Mutating a nanobody against a UPF0102 protein

An aspartate on a strand of the target, followed by an isoleucine and a leucine, placed a negative charge beside a hydrophobic patch. The target was the UPF0102 protein SAMN05216518_1239 from Bacteroidota, possibly a single domain of it, and the binder was a 118-residue nanobody. All structures and effects described here came from modelling, and none was checked by experiment.

Target sequence: MAEHNRIGNEGEDAAVDYLVRLGYDILHRNWRFGHYELDIVAYDPDDKKVAVIEVKTRSTIDFGNPEDAVTEGKIRRIVSATDAYINEYDVDEDVRFDVMSVVKSSDSGWKICHIKDAFFPPLWE

Starting nanobody: EVQLVESGGGLVQAGGSLRLSCAASGSPSRIISRRWYRQAPGKQRELVASISDRGVTIYVDSVKGRFTISRDNAENTLYLQMNSLKPEDTAVYYCWDRVKNKGIGEYWGQGTQVTVSS

Backbone model:
């Protein structure tokens, strides 16, 4: 319980550090809307887009688990929460949905895979 | 155009404190992000801390718990409170803004020297 939460928090911090080193501005973390939460909302200065980023954290204990896709149900929840975010903060930039996979590694600390445009809302395609 | 001017640097003993200020002029329409960078002699410039227009703060590990970034939006001033200073904090400190007017621009200050003696 406490160890799992600590590893998840450390993984999200690693994702943030990765984005900051690439020049992203971190706009919000763990933004709540109703029963759903946006993990990271960040500005990508190269693409000039707001990225809504779902972070998937694993520890070394969880080696080999394939958790590649965001389910259709979760996509709809993320898109709904993002609509609320856009309205609350008057976001006028284009929005992108990303996934970051973050794995604790004994050799280098954290292995990070950042997938830009990992999914799209049905209305935006 | 946005101009940034740092102040508050100086010489301080290890364990001491300094507060840096960065005044922004030019009345930017929207400041997306504000950051402090530092550059020690012979090293590359590195991020120290950042604060977004939504108040999210980021710190590098070497300064967490010792430094605090803050801002005064009414005065367009960015601050860095530096406590428990160490000799390895010796550097020129620069403020930096990402500003959205009609386009996106990045602006640097001239820097202020911080020297921490042992």
């Amino acid at each position: 319980m406490a160890e799992h939460n600590r590893i998840g928090n450390e993984g999200e911090d690693a994702a943030v550090d990765y984005l900051v080193r690439l020049g992203y501005d971190i706009l919000h973390r763990n933004w709540r809307f109703g029963h759903y939460e946006l993990d990271i909302v960040a500005y990508d200065p190269d693409d000039k887009k707001v990225a809504v980023i779902e972070v998937k954290t694993r520890s070394t204990i969880d080696f080999g688990n394939p958790e590649d896709a965001v389910t259709e149900g979760k996509i709809r929840r993320i898109v709904s929460a993002t609509d609320a975010y856009i309205n609350e903060y008057d976001v006028d930039e284009d929005v992108r949905f990303d996934v970051m996979s973050v794995v604790k590694s004994s050799d280098s600390g954290w292995k990070i895979c950042h997938i830009k445009d990992a999914f799209f809302p049905p209305l935006w395609e | 155009e946005v101009q940034l001017v740092e102040s508050g640097g100086g010489l301080v003993q290890a364990g001491g404190s300094l507060r840096l200020s960065c005044a922004a002029s030019g009345s930017p329409s929207r400041i997306i992000s504000r950051r402090w960078y530092r550059q020690a002699p012979g090293k590359q410039r590195e991020l120290v801390a950042s604060i977004s227009d939504r108040g999210v703060t980021i710190y590098v590990d070497s300064v967490k718990g010792r430094f605090t970034i803050s801002r005064d939006n009414a005065e367009n001033t960015l601050y860095l409170q530096m406590n428990s200073l160490k000799p390895e904090d010796t550097a020129v400190y620069y403020c930096w803004d990402r500003v959205k007017n009609k386009g996106i621009g990045e602006y640097w200050g001239q820097g202020t020297q911080v020297t921490v003696s042992s």

Residues were numbered sequentially along each chain, without an antibody numbering scheme. Each candidate was made from and compared with the template, the best design up to that point.

1. R98A shortened a CDR3 arginine that formed a salt bridge with the target's Asp25, hydrogen-bonded to the Gly23 backbone and lay against Asp25, Tyr43 and Pro45. Predicted binding was far weaker, and the template was kept. The candidate could not be placed reliably on the target, probably because alanine offered neither charge nor reach.

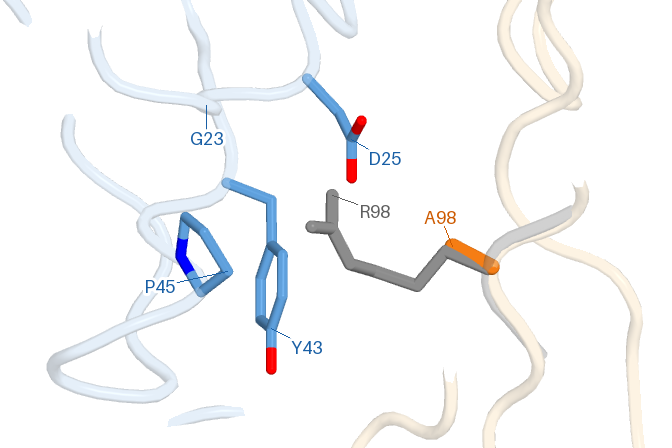
R98A overlaid on the template's pose near Gly23, Asp25, Tyr43 and Pro45, with the old side chain gray, the new one orange and target residues blue. In every panel, a dashed line is a polar contact in that particular model; the text follows the consensus of the predictions, so the two can differ.

2. R54K exchanged one positive side chain for another in CDR2, where Arg54 rested against the target's Leu27, His28 and Tyr89 and hydrogen-bonded to Tyr85. Predicted affinity decreased. Lysine retained only His28 and Tyr89, and the binder's Ser52 and Val56 also lost Leu27, although its Ile58 gained the target's Val16. Charge alone apparently could not replace arginine's broad, flat end.

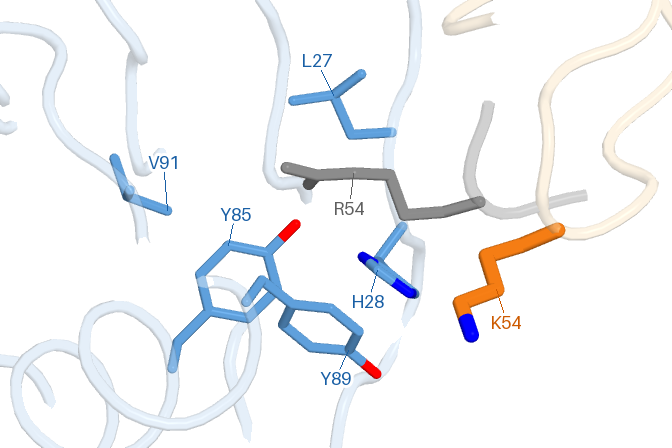
R54K with the target's Leu27, His28, Tyr85 and Tyr89.

3. S33T added a methyl group to a CDR1 serine that sat against the target's Asp25 and hydrogen-bonded to it. The mutation was predicted to destabilize the complex severely, leaving no dependable binding mode. Since the hydroxyl remained, the likely problem was too little room for a branched side chain.

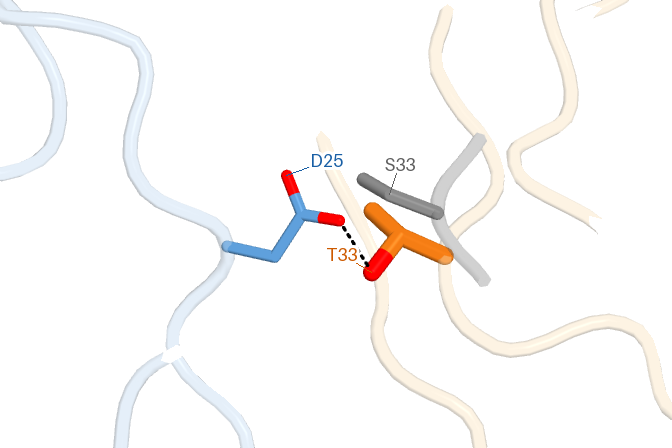
S33T beside the target's Asp25.

4. R35D reversed the charge of a CDR1 arginine that paired with the target's Asp25 and hydrogen-bonded to the Gly23 backbone. Predicted affinity decreased sharply, and the nanobody's position became uncertain. An attraction to Asp25 had presumably become a repulsion.

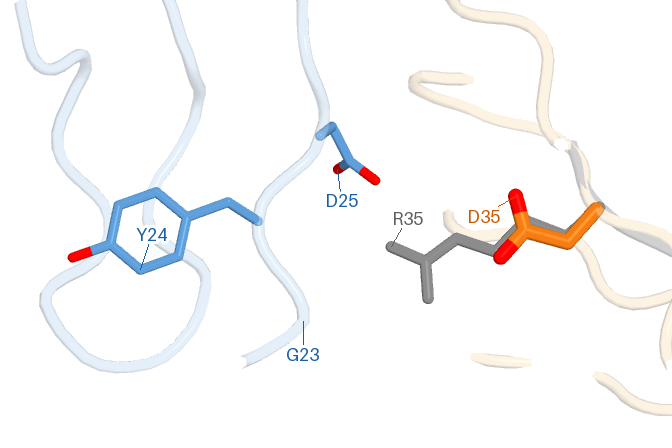
R35D overlaid on the template's pose near the target's Gly23, Tyr24 and Asp25.

5. S52L/R54T/V56T/R98Y altered CDR2 and CDR3 together. Ser52 had hydrogen-bonded to the target's Ile26 backbone and touched Leu27, while Val56 covered Ile26, Leu27 and His28. Arg54 had met Leu27, His28, Tyr85 and Tyr89, and Arg98 had met Gly23, Asp25, Tyr43 and Pro45. The set was predicted to weaken binding greatly, and no convincing complex emerged. Losing Arg98 might have sufficed, but the mutations' effects could not be separated.

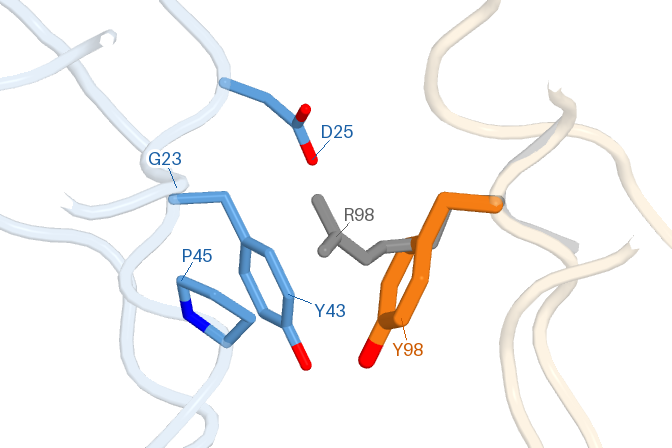
R98Y overlaid on the template's pose near the target's Gly23, Asp25, Tyr43 and Pro45.

6. R98N put a neutral amide in place of the arginine that bridged to the target's Asp25 and reached Gly23, Tyr43 and Pro45. This was expected to hurt badly, and the model found no trustworthy arrangement. Together with the alanine result, it suggested that length and positive charge mattered more here than polarity alone.

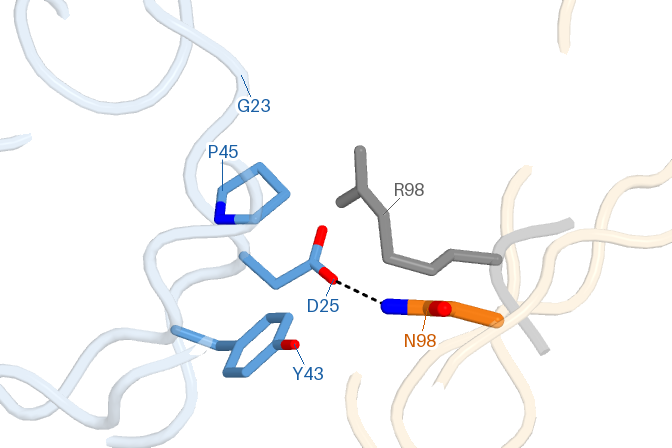
R98N with the target's Gly23, Asp25, Tyr43 and Pro45.

7. R35N neutralized the other arginine paired with the target's Asp25, which also bonded to the Gly23 backbone. Predicted binding was much weaker. Asparagine only grazed Asp25. Because it carried no negative charge, repulsion was unlikely to be the whole explanation for R35D: the arginine's own interactions seemed necessary.

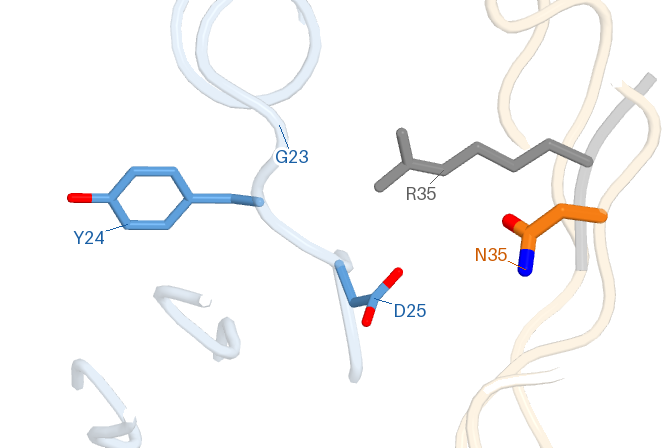
R35N with the target's Gly23, Tyr24 and Asp25.

8. V99I enlarged a CDR3 valine that had no consistent contact with the target. Predicted affinity increased, and the candidate became the template. Isoleucine made no lasting contact either, so the interface did not explain the gain. It may have steadied the loop between the binder's Arg98 and Lys100.

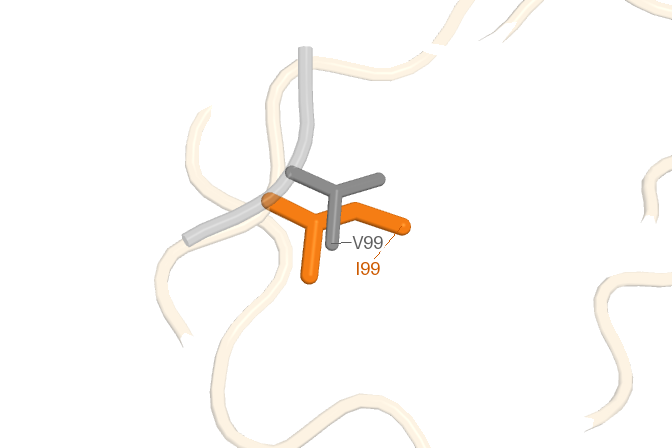
V99I, with no target residue close enough to be drawn.

9. R54S shortened the CDR2 arginine, which in this template lay against the target's Leu27, His28 and Tyr89. The change was predicted to weaken binding. Serine hydrogen-bonded to the Leu27 backbone and touched His28 but did not reach Tyr89, while the binder's Val56 traded Leu27 for Arg29. The new bond apparently did not repay the lost packing.

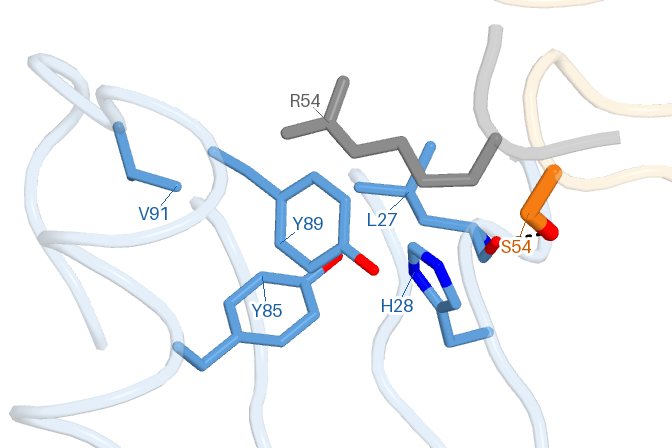
R54S with the target's Leu27, His28, Tyr85 and Tyr89.

10. K100N removed the charge of a CDR3 lysine that formed salt bridges with Asp92 and Glu93 in a target loop. Predicted binding was weaker. Asparagine managed only a hydrogen bond to Glu93, probably a poor substitute for a flexible cation that could serve both carboxylates.

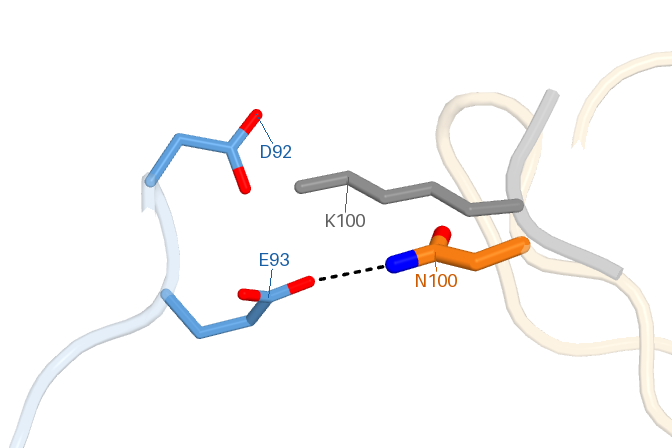
K100N with the target's Asp92 and Glu93.

11. R54I introduced a branched hydrocarbon where arginine had spanned the target's Leu27, His28 and Tyr89. A large decrease in affinity was predicted. Isoleucine settled against Arg29 instead, and the binder's Ser52 and Val56 both lost Leu27. Hydrophobicity alone seemed insufficient, perhaps because branching near the backbone fitted poorly and displaced the loop.

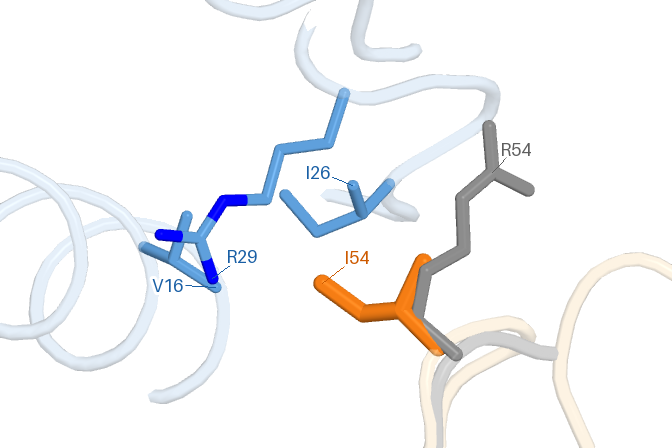
R54I near the target's Val16, Ile26 and Arg29, with the template overlaid on the candidate's pose.

12. R30T replaced the CDR1 arginine that made a salt bridge with the target's Glu93. The mutation was predicted to destabilize the complex. Threonine had no persistent partner on the target. As with K100N, the acidic loop appeared to prefer a long, positive side chain.

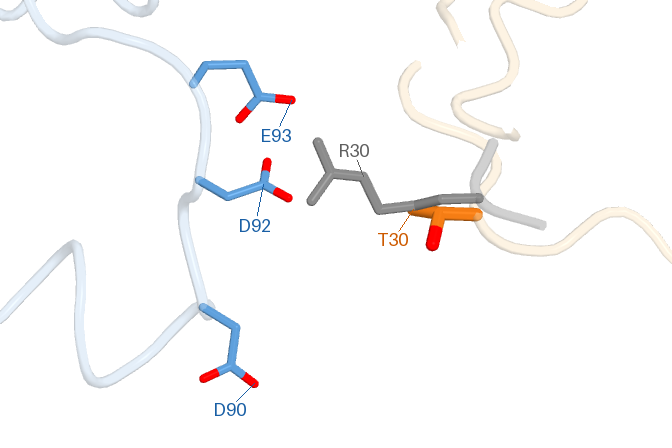
R30T with the target's Asp90, Asp92 and Glu93.

13. V56T swapped a methyl group for a hydroxyl in the CDR2 valine that covered the target's Ile26, Leu27 and His28. Predicted binding was stronger, and the candidate, still carrying V99I, became the template. Threonine stayed against His28 and hydrogen-bonded to the Leu27 backbone. It probably satisfied an exposed polar group on the strand while preserving valine's shape, a benefit that would have been hidden in candidate 5.

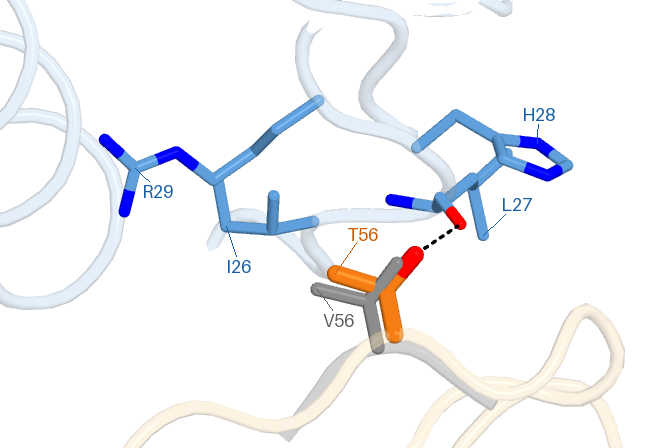
V56T with the target's Ile26, Leu27, His28 and Arg29.

14. S33A deleted the hydroxyl through which Ser33 hydrogen-bonded to the target's Asp25. Predicted affinity was essentially unchanged, and the template was retained. Alanine still nestled against Asp25. Considered alongside S33T, this implied that small size mattered more than the hydrogen bond.

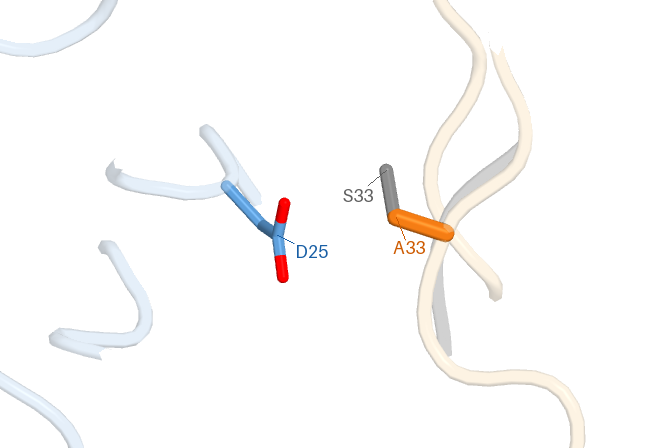
S33A beside the target's Asp25.

15. R30N/S33T/S52M/D53N changed CDR1 and CDR2 together. Arg30 had paired with the target's Glu93, and Ser33 had bonded to Asp25. Ser52 now touched Leu27 and hydrogen-bonded to its backbone, while Asp53 only brushed that leucine. Predicted binding was far weaker, with no reliable placement of the nanobody. S33T had been very damaging alone and R30T had suggested a cost for losing Arg30, so little could be concluded about the other mutations.

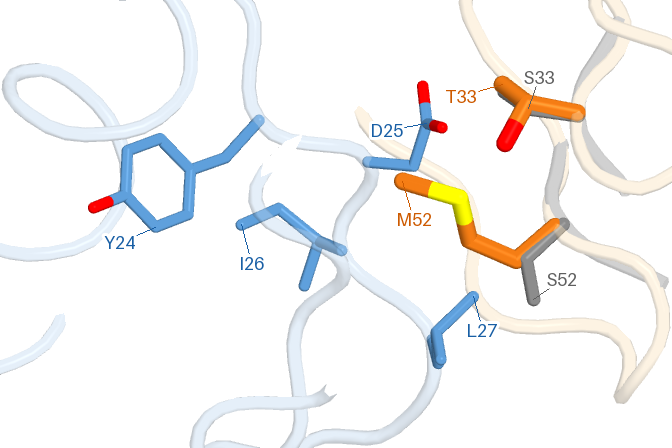
S52M and S33T overlaid on the template's pose near the target's Tyr24, Asp25, Ile26 and Leu27.

16. S33A/D53E/R54F/G103D involved all three CDRs. Ser33 had hydrogen-bonded to the target's Asp25, and Asp53 had skimmed Leu27. Arg54 had lain against Leu27, His28 and Tyr89 and bonded to Tyr85, whereas Gly103 had no regular contact. The combination was predicted to strengthen binding and became the template. Ala33 remained against Asp25, and neither Glu53 nor Asp103 held a contact. Phe54 lacked the Tyr85 bond but kept Leu27, His28 and Tyr89, which lysine, serine and isoleucine had not done. Its flat ring plausibly mimicked the end of arginine, although no candidate isolated its contribution.

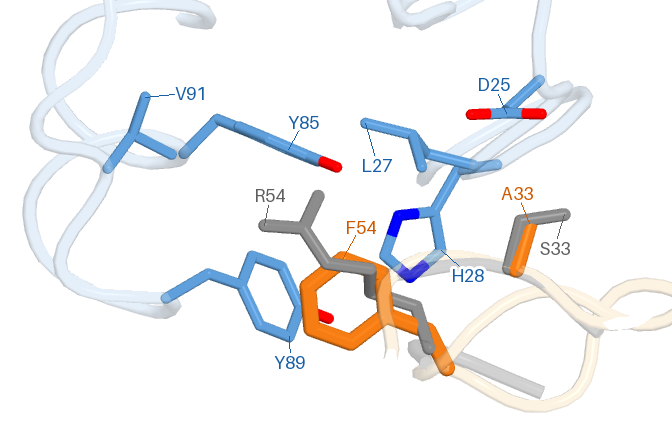
R54F and S33A with the target's Asp25, Leu27, His28, Tyr85 and Tyr89.

Candidate 16 was the best design overall. It carried S33A/D53E/R54F/V56T/V99I/G103D, its interface was modelled with confidence, and its predicted binding was far stronger than that of the starting nanobody.

Final nanobody: EVQLVESGGGLVQAGGSLRLSCAASGSPSRIIARRWYRQAPGKQRELVASISEFGTTIYVDSVKGRFTISRDNAENTLYLQMNSLKPEDTAVYYCWDRIKNKDIGEYWGQGTQVTVSS

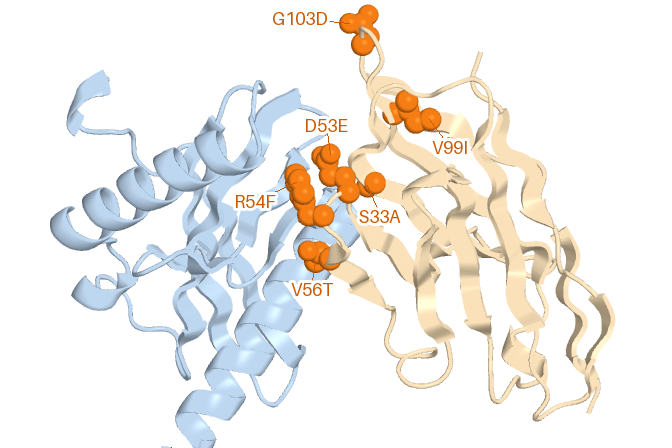
The final complex, with the target pale blue, the binder pale orange and side chains that differ from the start as orange spheres.

Above all, the predictions favored long, positive side chains around the target's Asp25. The binder's Arg35 and Arg98 both paired with it, Arg35 also bonding to the Gly23 and Tyr24 backbone and Arg98 lying against Tyr43 and Pro45. Binder position 33 needed a small neighbor for this aspartate, either serine or alanine. The target's Asp92 and Glu93 offered a second acidic anchor, served by the binder's Lys100 and, at Glu93, Arg30.

Along the target's strand, the models favored hydrogen bonds to the Leu27 backbone, supplied by the binder's Thr56 and Ser52, and a long, flat-ended side chain at position 54, arginine or phenylalanine, across Leu27, His28 and Tyr89. The binder's Ile58 and Ile104 touched the target's Ile26 and Tyr43, respectively, but were never varied. Isoleucine was preferred to valine at binder position 99 despite making no steady contact. The predictions argued against neutralizing or reversing the charges facing the acidic residues, against threonine at position 33, and against lysine, serine or isoleucine at position 54.